The chemical problem at this site on phosphoglycerate mutase from Nocardioidaceae was how to cover a surface of very mixed character. It held a cluster of basic side chains, an acidic stretch and some nonpolar ground, and a helical binder of 78 residues had to fit across all of them. All structures and binding outcomes here were computed by a prediction model, not measured.

Target sequence: MTTTRRIVIIRHAKAEPYGPTDVERVLADRGRVEGRMLGEWLAAEGITPDAAWVSYAARTRETWEVVAAGAGWTLEPVYDGALYGTDEDGVLDLLQGAADDVSTAVVVGHNPTMGMLVQLLDDGEGEATGSVALGSFPTSTAAVFEYDGDWADLSATSARLRAFHVARD

Starting binder: MNFSHLSPELAEFLEDNPETYEQYKEYRQARLRKRLYKRNGGDDEDFDPEFEDEPISEEEYQIIDRLEDLMEDALEEQ

The binder began with helix 3 against target R11, K14, R30 and R59, and helix 2 near target D87, E88, D89 and M116. Each round changed the parent, meaning the best design up to that point, and every replacement was in the binder.

## Round 1: E58A

The binder was changed by E58A, with no net effect on predicted binding. E58, in helix 3, had rested against target Y84 and G85, whereas alanine only grazed G85. The glutamate apparently contributed little, and the parent was kept.

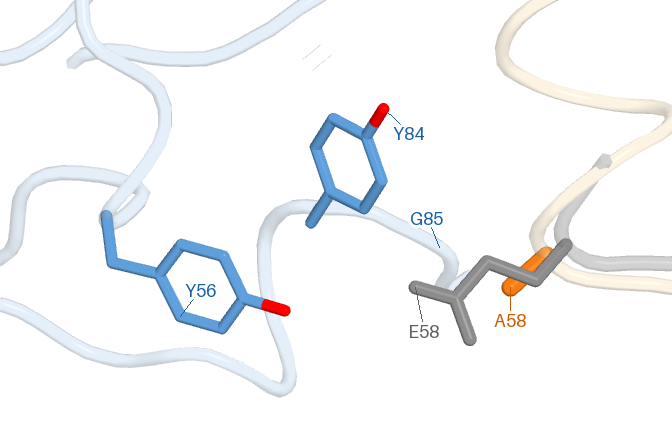
E58A near target Y56, Y84 and G85, with the old side chain in gray, the new one in orange and target residues in blue. Only one of the repeated predictions is pictured each time, with dashes for its possible hydrogen bonds; the discussion ignores those that don't recur across predictions.

## Round 2: D69P

Adding D69P was expected to weaken binding. D69 had formed a salt bridge with target K14, and the variant could not be placed with confidence. Proline removed the charge and also lacks the backbone NH that a helix needs, so either could have been responsible.

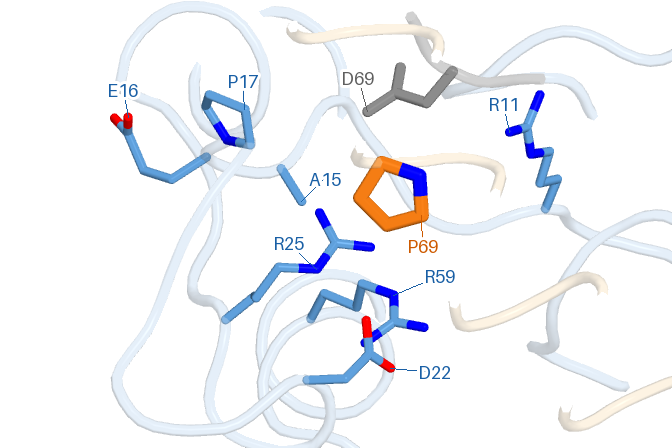
D69P laid onto the earlier design's pose, near target R11, P17, R25 and R59.

## Round 3: Q62K

Predicted binding deteriorated after Q62K. The helix 3 glutamine had lain against target D22 and Y84, hydrogen bonding to R59 and the Y84 backbone. No reliable pose emerged, but a positive charge beside target R59 was a plausible cause.

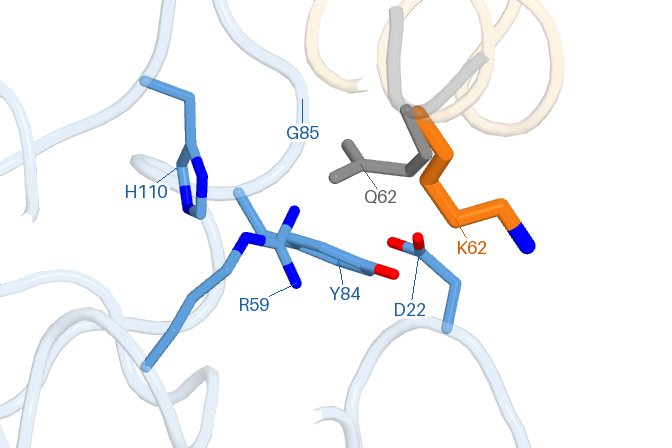
Q62K with target D22, R59, Y84 and H110.

## Round 4: E58H and E68H

With E58H and E68H in place, the modelled binder engaged the target less well than the parent. E58 had touched target Y84 and G85, and E68, further along helix 3, had hydrogen bonded to target N111. The rings may have fitted poorly, but the pose was uncertain and neither replacement could be singled out.

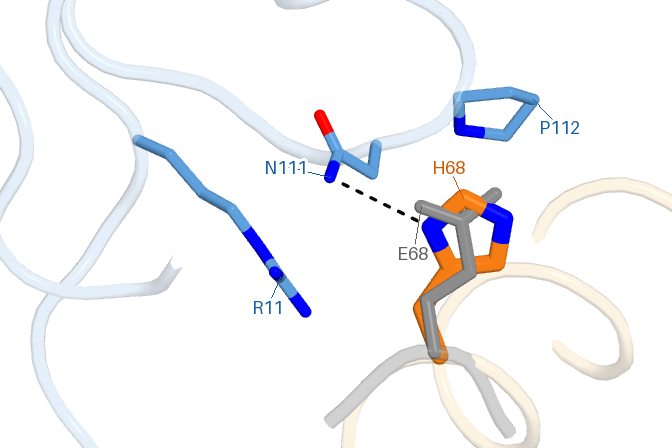
E68H with target R11, N111 and P112.

## Round 5: R39L and E76Q

The binder received R39L and E76Q, and the prediction was impaired binding. R39, in helix 2, had only brushed target Q119 and D122, while E76, in helix 3, had formed salt bridges with target R30 and R168. Neutralizing E76 seemed the likelier cost, though the pairing and an unreliable pose left that open.

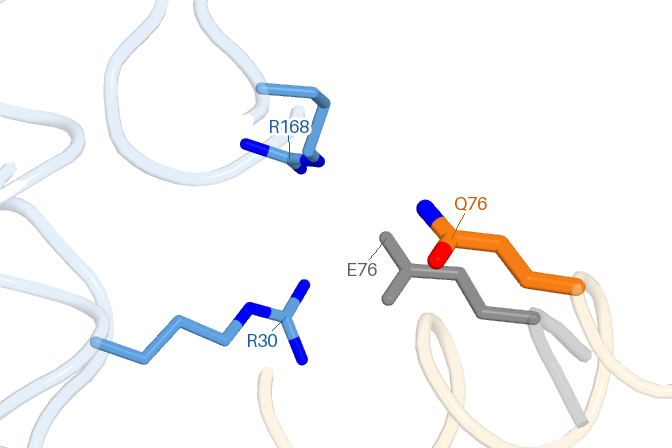
E76Q with target R30 and R168.

## Round 6: E68L

Adding E68L was predicted to tighten binding. Leucine gave up the hydrogen bond to target N111 but stayed against that residue. Binder Y24 gained contact with target P112 and binder R35 with target L120, while binder E72 lost its hydrogen bonds to target T139.

Burying a carboxylate costs favorable interactions with water, so leucine probably suited this spot beside target N111 and P112 better. This became the parent.

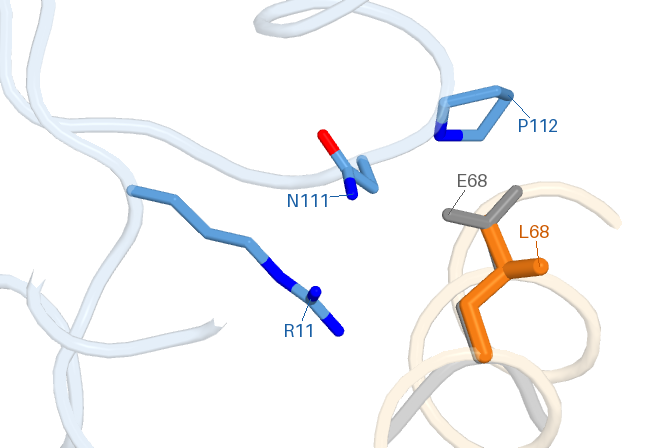
E68L with target R11, N111 and P112.

## Round 7: Q62I and E76D

Computed binding improved after Q62I and E76D. Isoleucine kept the packing against target D22 and Y84 without glutamine's hydrogen bonds to target R59, H110 and the Y84 backbone. The shorter D76 retained the salt bridge to target R30 but lost R168. Elsewhere, binder E9 met target Y18 and binder Y27 met target M116.

Nonpolar packing may have been enough at position 62, although the gain belonged to the pair. Both were carried forward.

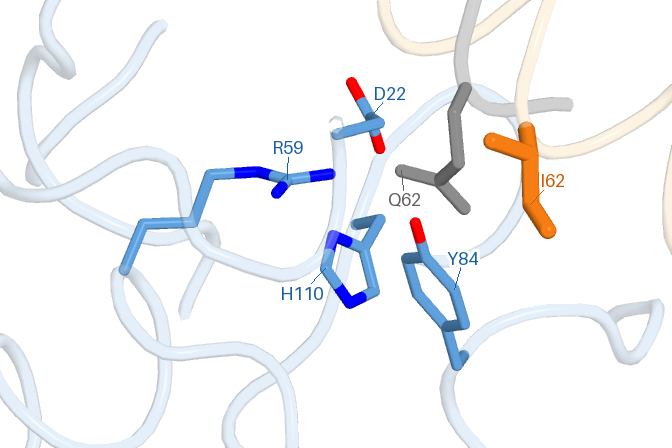
Q62I with target D22, R59, Y84 and H110.

## Round 8: E72G

With E72G, predicted engagement was poorer than the parent's. In this parent, E72 on helix 3 bridged target R11 and R168 and hydrogen bonded to T139. Glycine made no lasting contact, so the loss of that network probably hurt, perhaps along with a floppier helix.

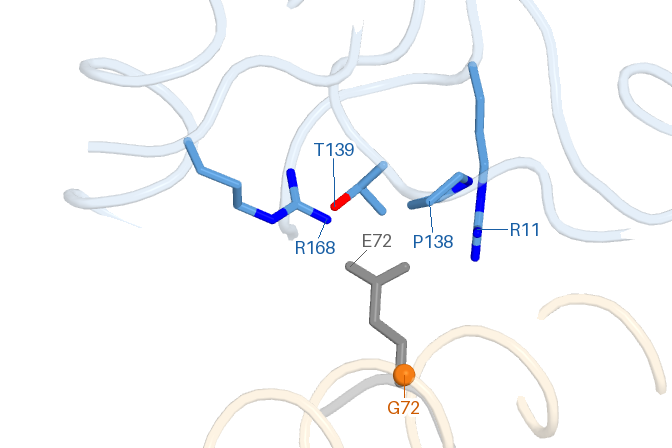
E72G with target R11, P138, T139 and R168.

## Round 9: E58Y

The replacement E58Y brought a large impairment in predicted binding. E58 had rested on target G85, and the variant had no trustworthy pose. Since alanine had been tolerated earlier, a bulky ring crowding the target backbone was a likelier explanation than the missing charge.

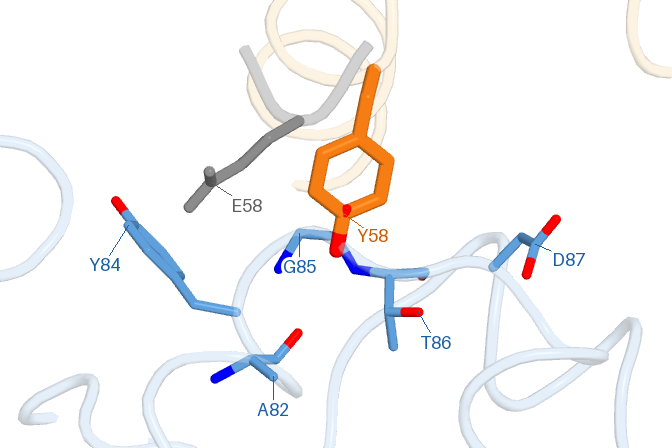
E58Y laid onto the earlier design's pose, near target Y84, G85, T86 and D87.

## Round 10: Y27E and D69L

Adding Y27E and D69L was expected to make binding much weaker. Y27, in helix 2, had covered target P112 and M116 and hydrogen bonded to E88, while D69 had paired with target R11 and R25.

No dependable pose resulted. An acid beside target E88 and a leucine among arginines both looked unsuitable, but their effects could not be separated.

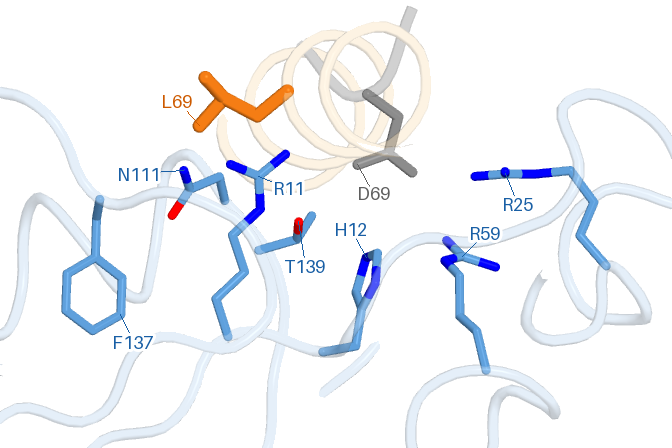
D69L laid onto the earlier design's pose, near target R11, H12, R25 and R59.

## Round 11: L68M and D76E

Modelled binding deteriorated sharply after L68M and D76E, and the pose became uncertain. L68 had sat against target N111 and P112, and D76 had paired with target R30. Both changes were conservative, and earlier parents had carried E76, so the contacts did not explain a drop this large.

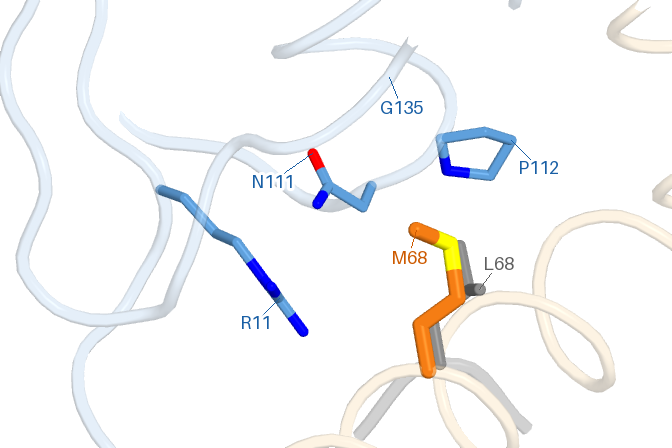
L68M with target R11, N111, P112 and G135.

## Round 12: R35E

With R35E in place, the target was predicted to be engaged far less well. The helix 2 arginine had formed salt bridges with target E88 and D89 and leaned on L120. Glutamate only skimmed target Q119 and L120. It was probably repelled by the nearby acids while offering little nonpolar surface in return.

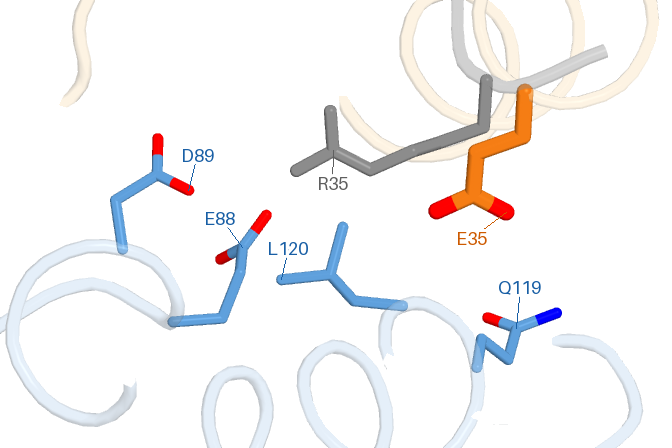
R35E with target E88, D89, Q119 and L120.

## Round 13: L68I and E72D

The binder was changed by L68I and E72D, and a large impairment was predicted. Isoleucine touched target N111 and P112 just as leucine had. Aspartate kept the salt bridge to target R11 but lost R168 and T139. This suggested that position 72 needed glutamate's reach, although isoleucine's branching near the backbone might also have mattered.

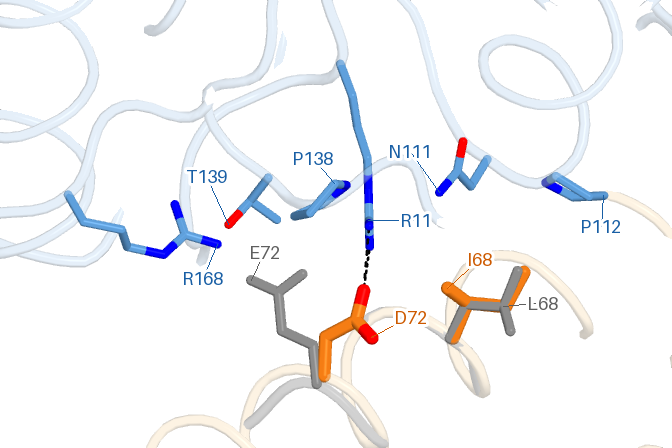
E72D and L68I with target R11, N111, P112, T139 and R168.

## Round 14: D65S

Adding D65S was predicted to weaken binding greatly. D65, in helix 3, had formed a salt bridge with target R59 and a hydrogen bond with H110. The variant could not be positioned reliably, and a short, neutral serine presumably could not stand in for the carboxylate.

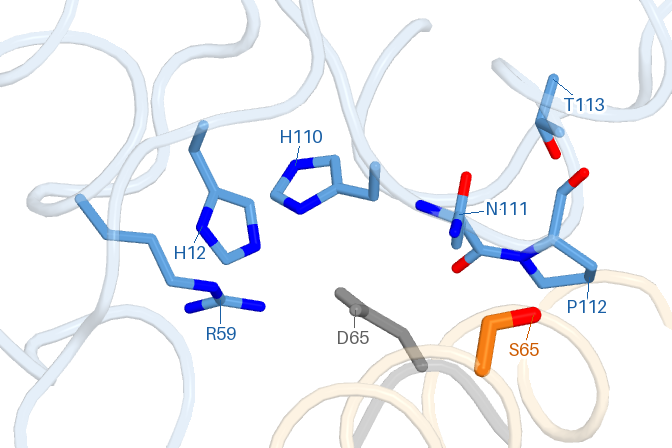
D65S laid onto the earlier design's pose, near target H12, R59, H110 and N111.

## Round 15: E58Q and D73L

Predicted binding remained comparable after E58Q and D73L. Glutamine stayed on target G85 and added a hydrogen bond to the Y84 backbone. Leucine, on helix 3, exchanged the salt bridge with target K14 for packing against K14 and P17, and binder D76 lost its pairing with target R30. Gains and losses may have cancelled, and the parent stayed.

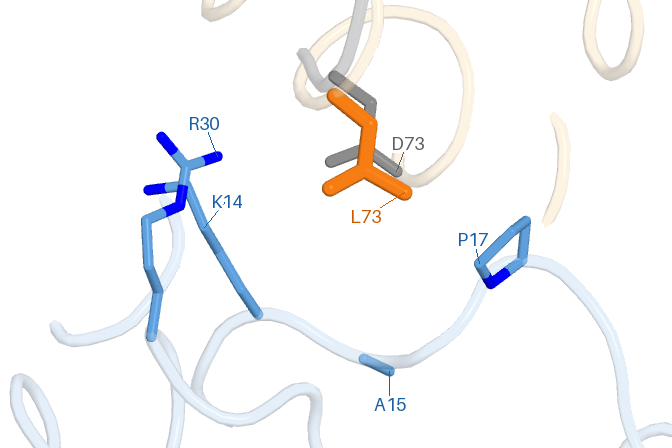
D73L with target K14, A15, P17 and R30.

## Round 16: R35I and K38L

With R35I and K38L, the modelled binder engaged the target better than the parent. Isoleucine gave up the salt bridges to target E88 and D89 and settled against M116, Q119 and L120. K38, also in helix 2, had made no stable contact, and leucine only grazed target A156 and T157.

The contacts pointed to nonpolar packing at position 35, though neither replacement was tested alone. They also suggested that R35E had suffered from more than lost salt bridges. The pair was carried forward.

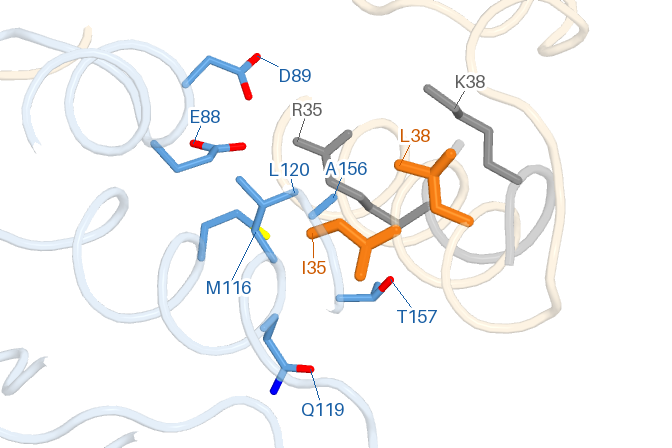
R35I and K38L with target E88, D89, M116, Q119, L120, A156 and T157.

## Round 17: D65S

D65S was applied to the new parent, and predicted binding was greatly impaired. The aspartate's contacts with target R59, H110 and N111 gave way to serine resting on P112, and the binder shifted, losing its hold on target Y18. The similar outcome in two parents supported an anchoring role for D65.

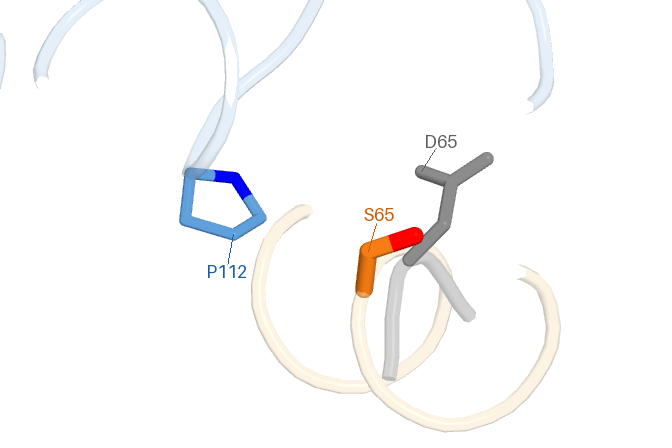
D65S near target P112, with the old binder laid onto the new pose.

## Round 18: Y61M

Adding Y61M was expected to tighten binding. Methionine, in helix 3, lay against target G85, D87 and P112, as tyrosine had. Binder Y27 gained packing with target E88, and binder I62 with target G85. The flexible side chain may have let its neighbors settle closer, though its own contacts did not explain the gain. The replacement was kept.

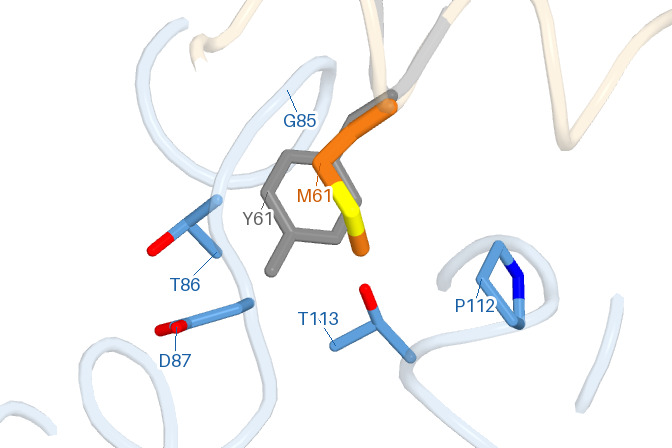
Y61M with target G85, T86, D87, P112 and T113.

## What the predictions favored

The best design carried R35I, K38L, Y61M, Q62I, E68L and E76D. It had a confidently modelled interface and far better predicted binding than the start.

Final binder: MNFSHLSPELAEFLEDNPETYEQYKEYRQARLRKILYLRNGGDDEDFDPEFEDEPISEEEMIIIDRLLDLMEDALDEQ

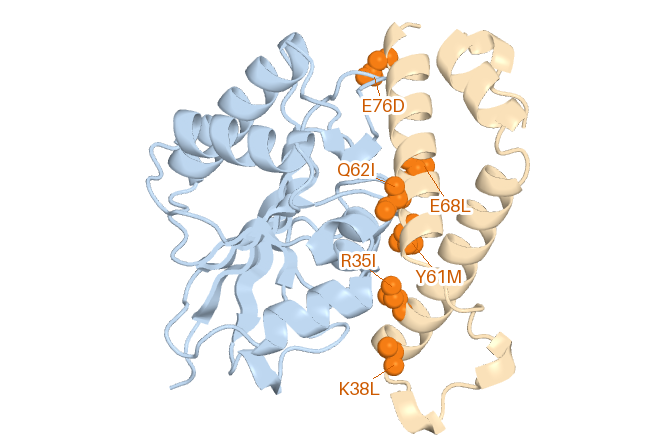
The whole final complex, with the target in pale blue, the binder in pale orange and side chains that differ from the start as orange spheres.

The predictions favored acids along helix 3 facing the target's basic cluster. The clearest cases were binder D65 at target R59 and H110, and binder E72 reaching target R11, R168 and T139. Binder D69, among target R11, R25 and R59, also appeared valuable, though its replacements changed more than charge. Binder D76 paired with target R30, while position 73 tolerated leucine alongside E58Q.

Beside those acids, the predictions favored medium-sized nonpolar side chains: binder M61 and L68 at target P112, I62 at target Y84 and G85, and I35 at target M116 and L120. Only M61 and L68 were tested alone. Binder Y27 and R31 linked target M116 to the acidic edge at E88.

The things to avoid were shortening or neutralizing the acids at binder positions 65 and 72, a bulky ring at 58, proline at 69, lysine at 62 near target R59, and glutamate at 35 near target E88 and D89.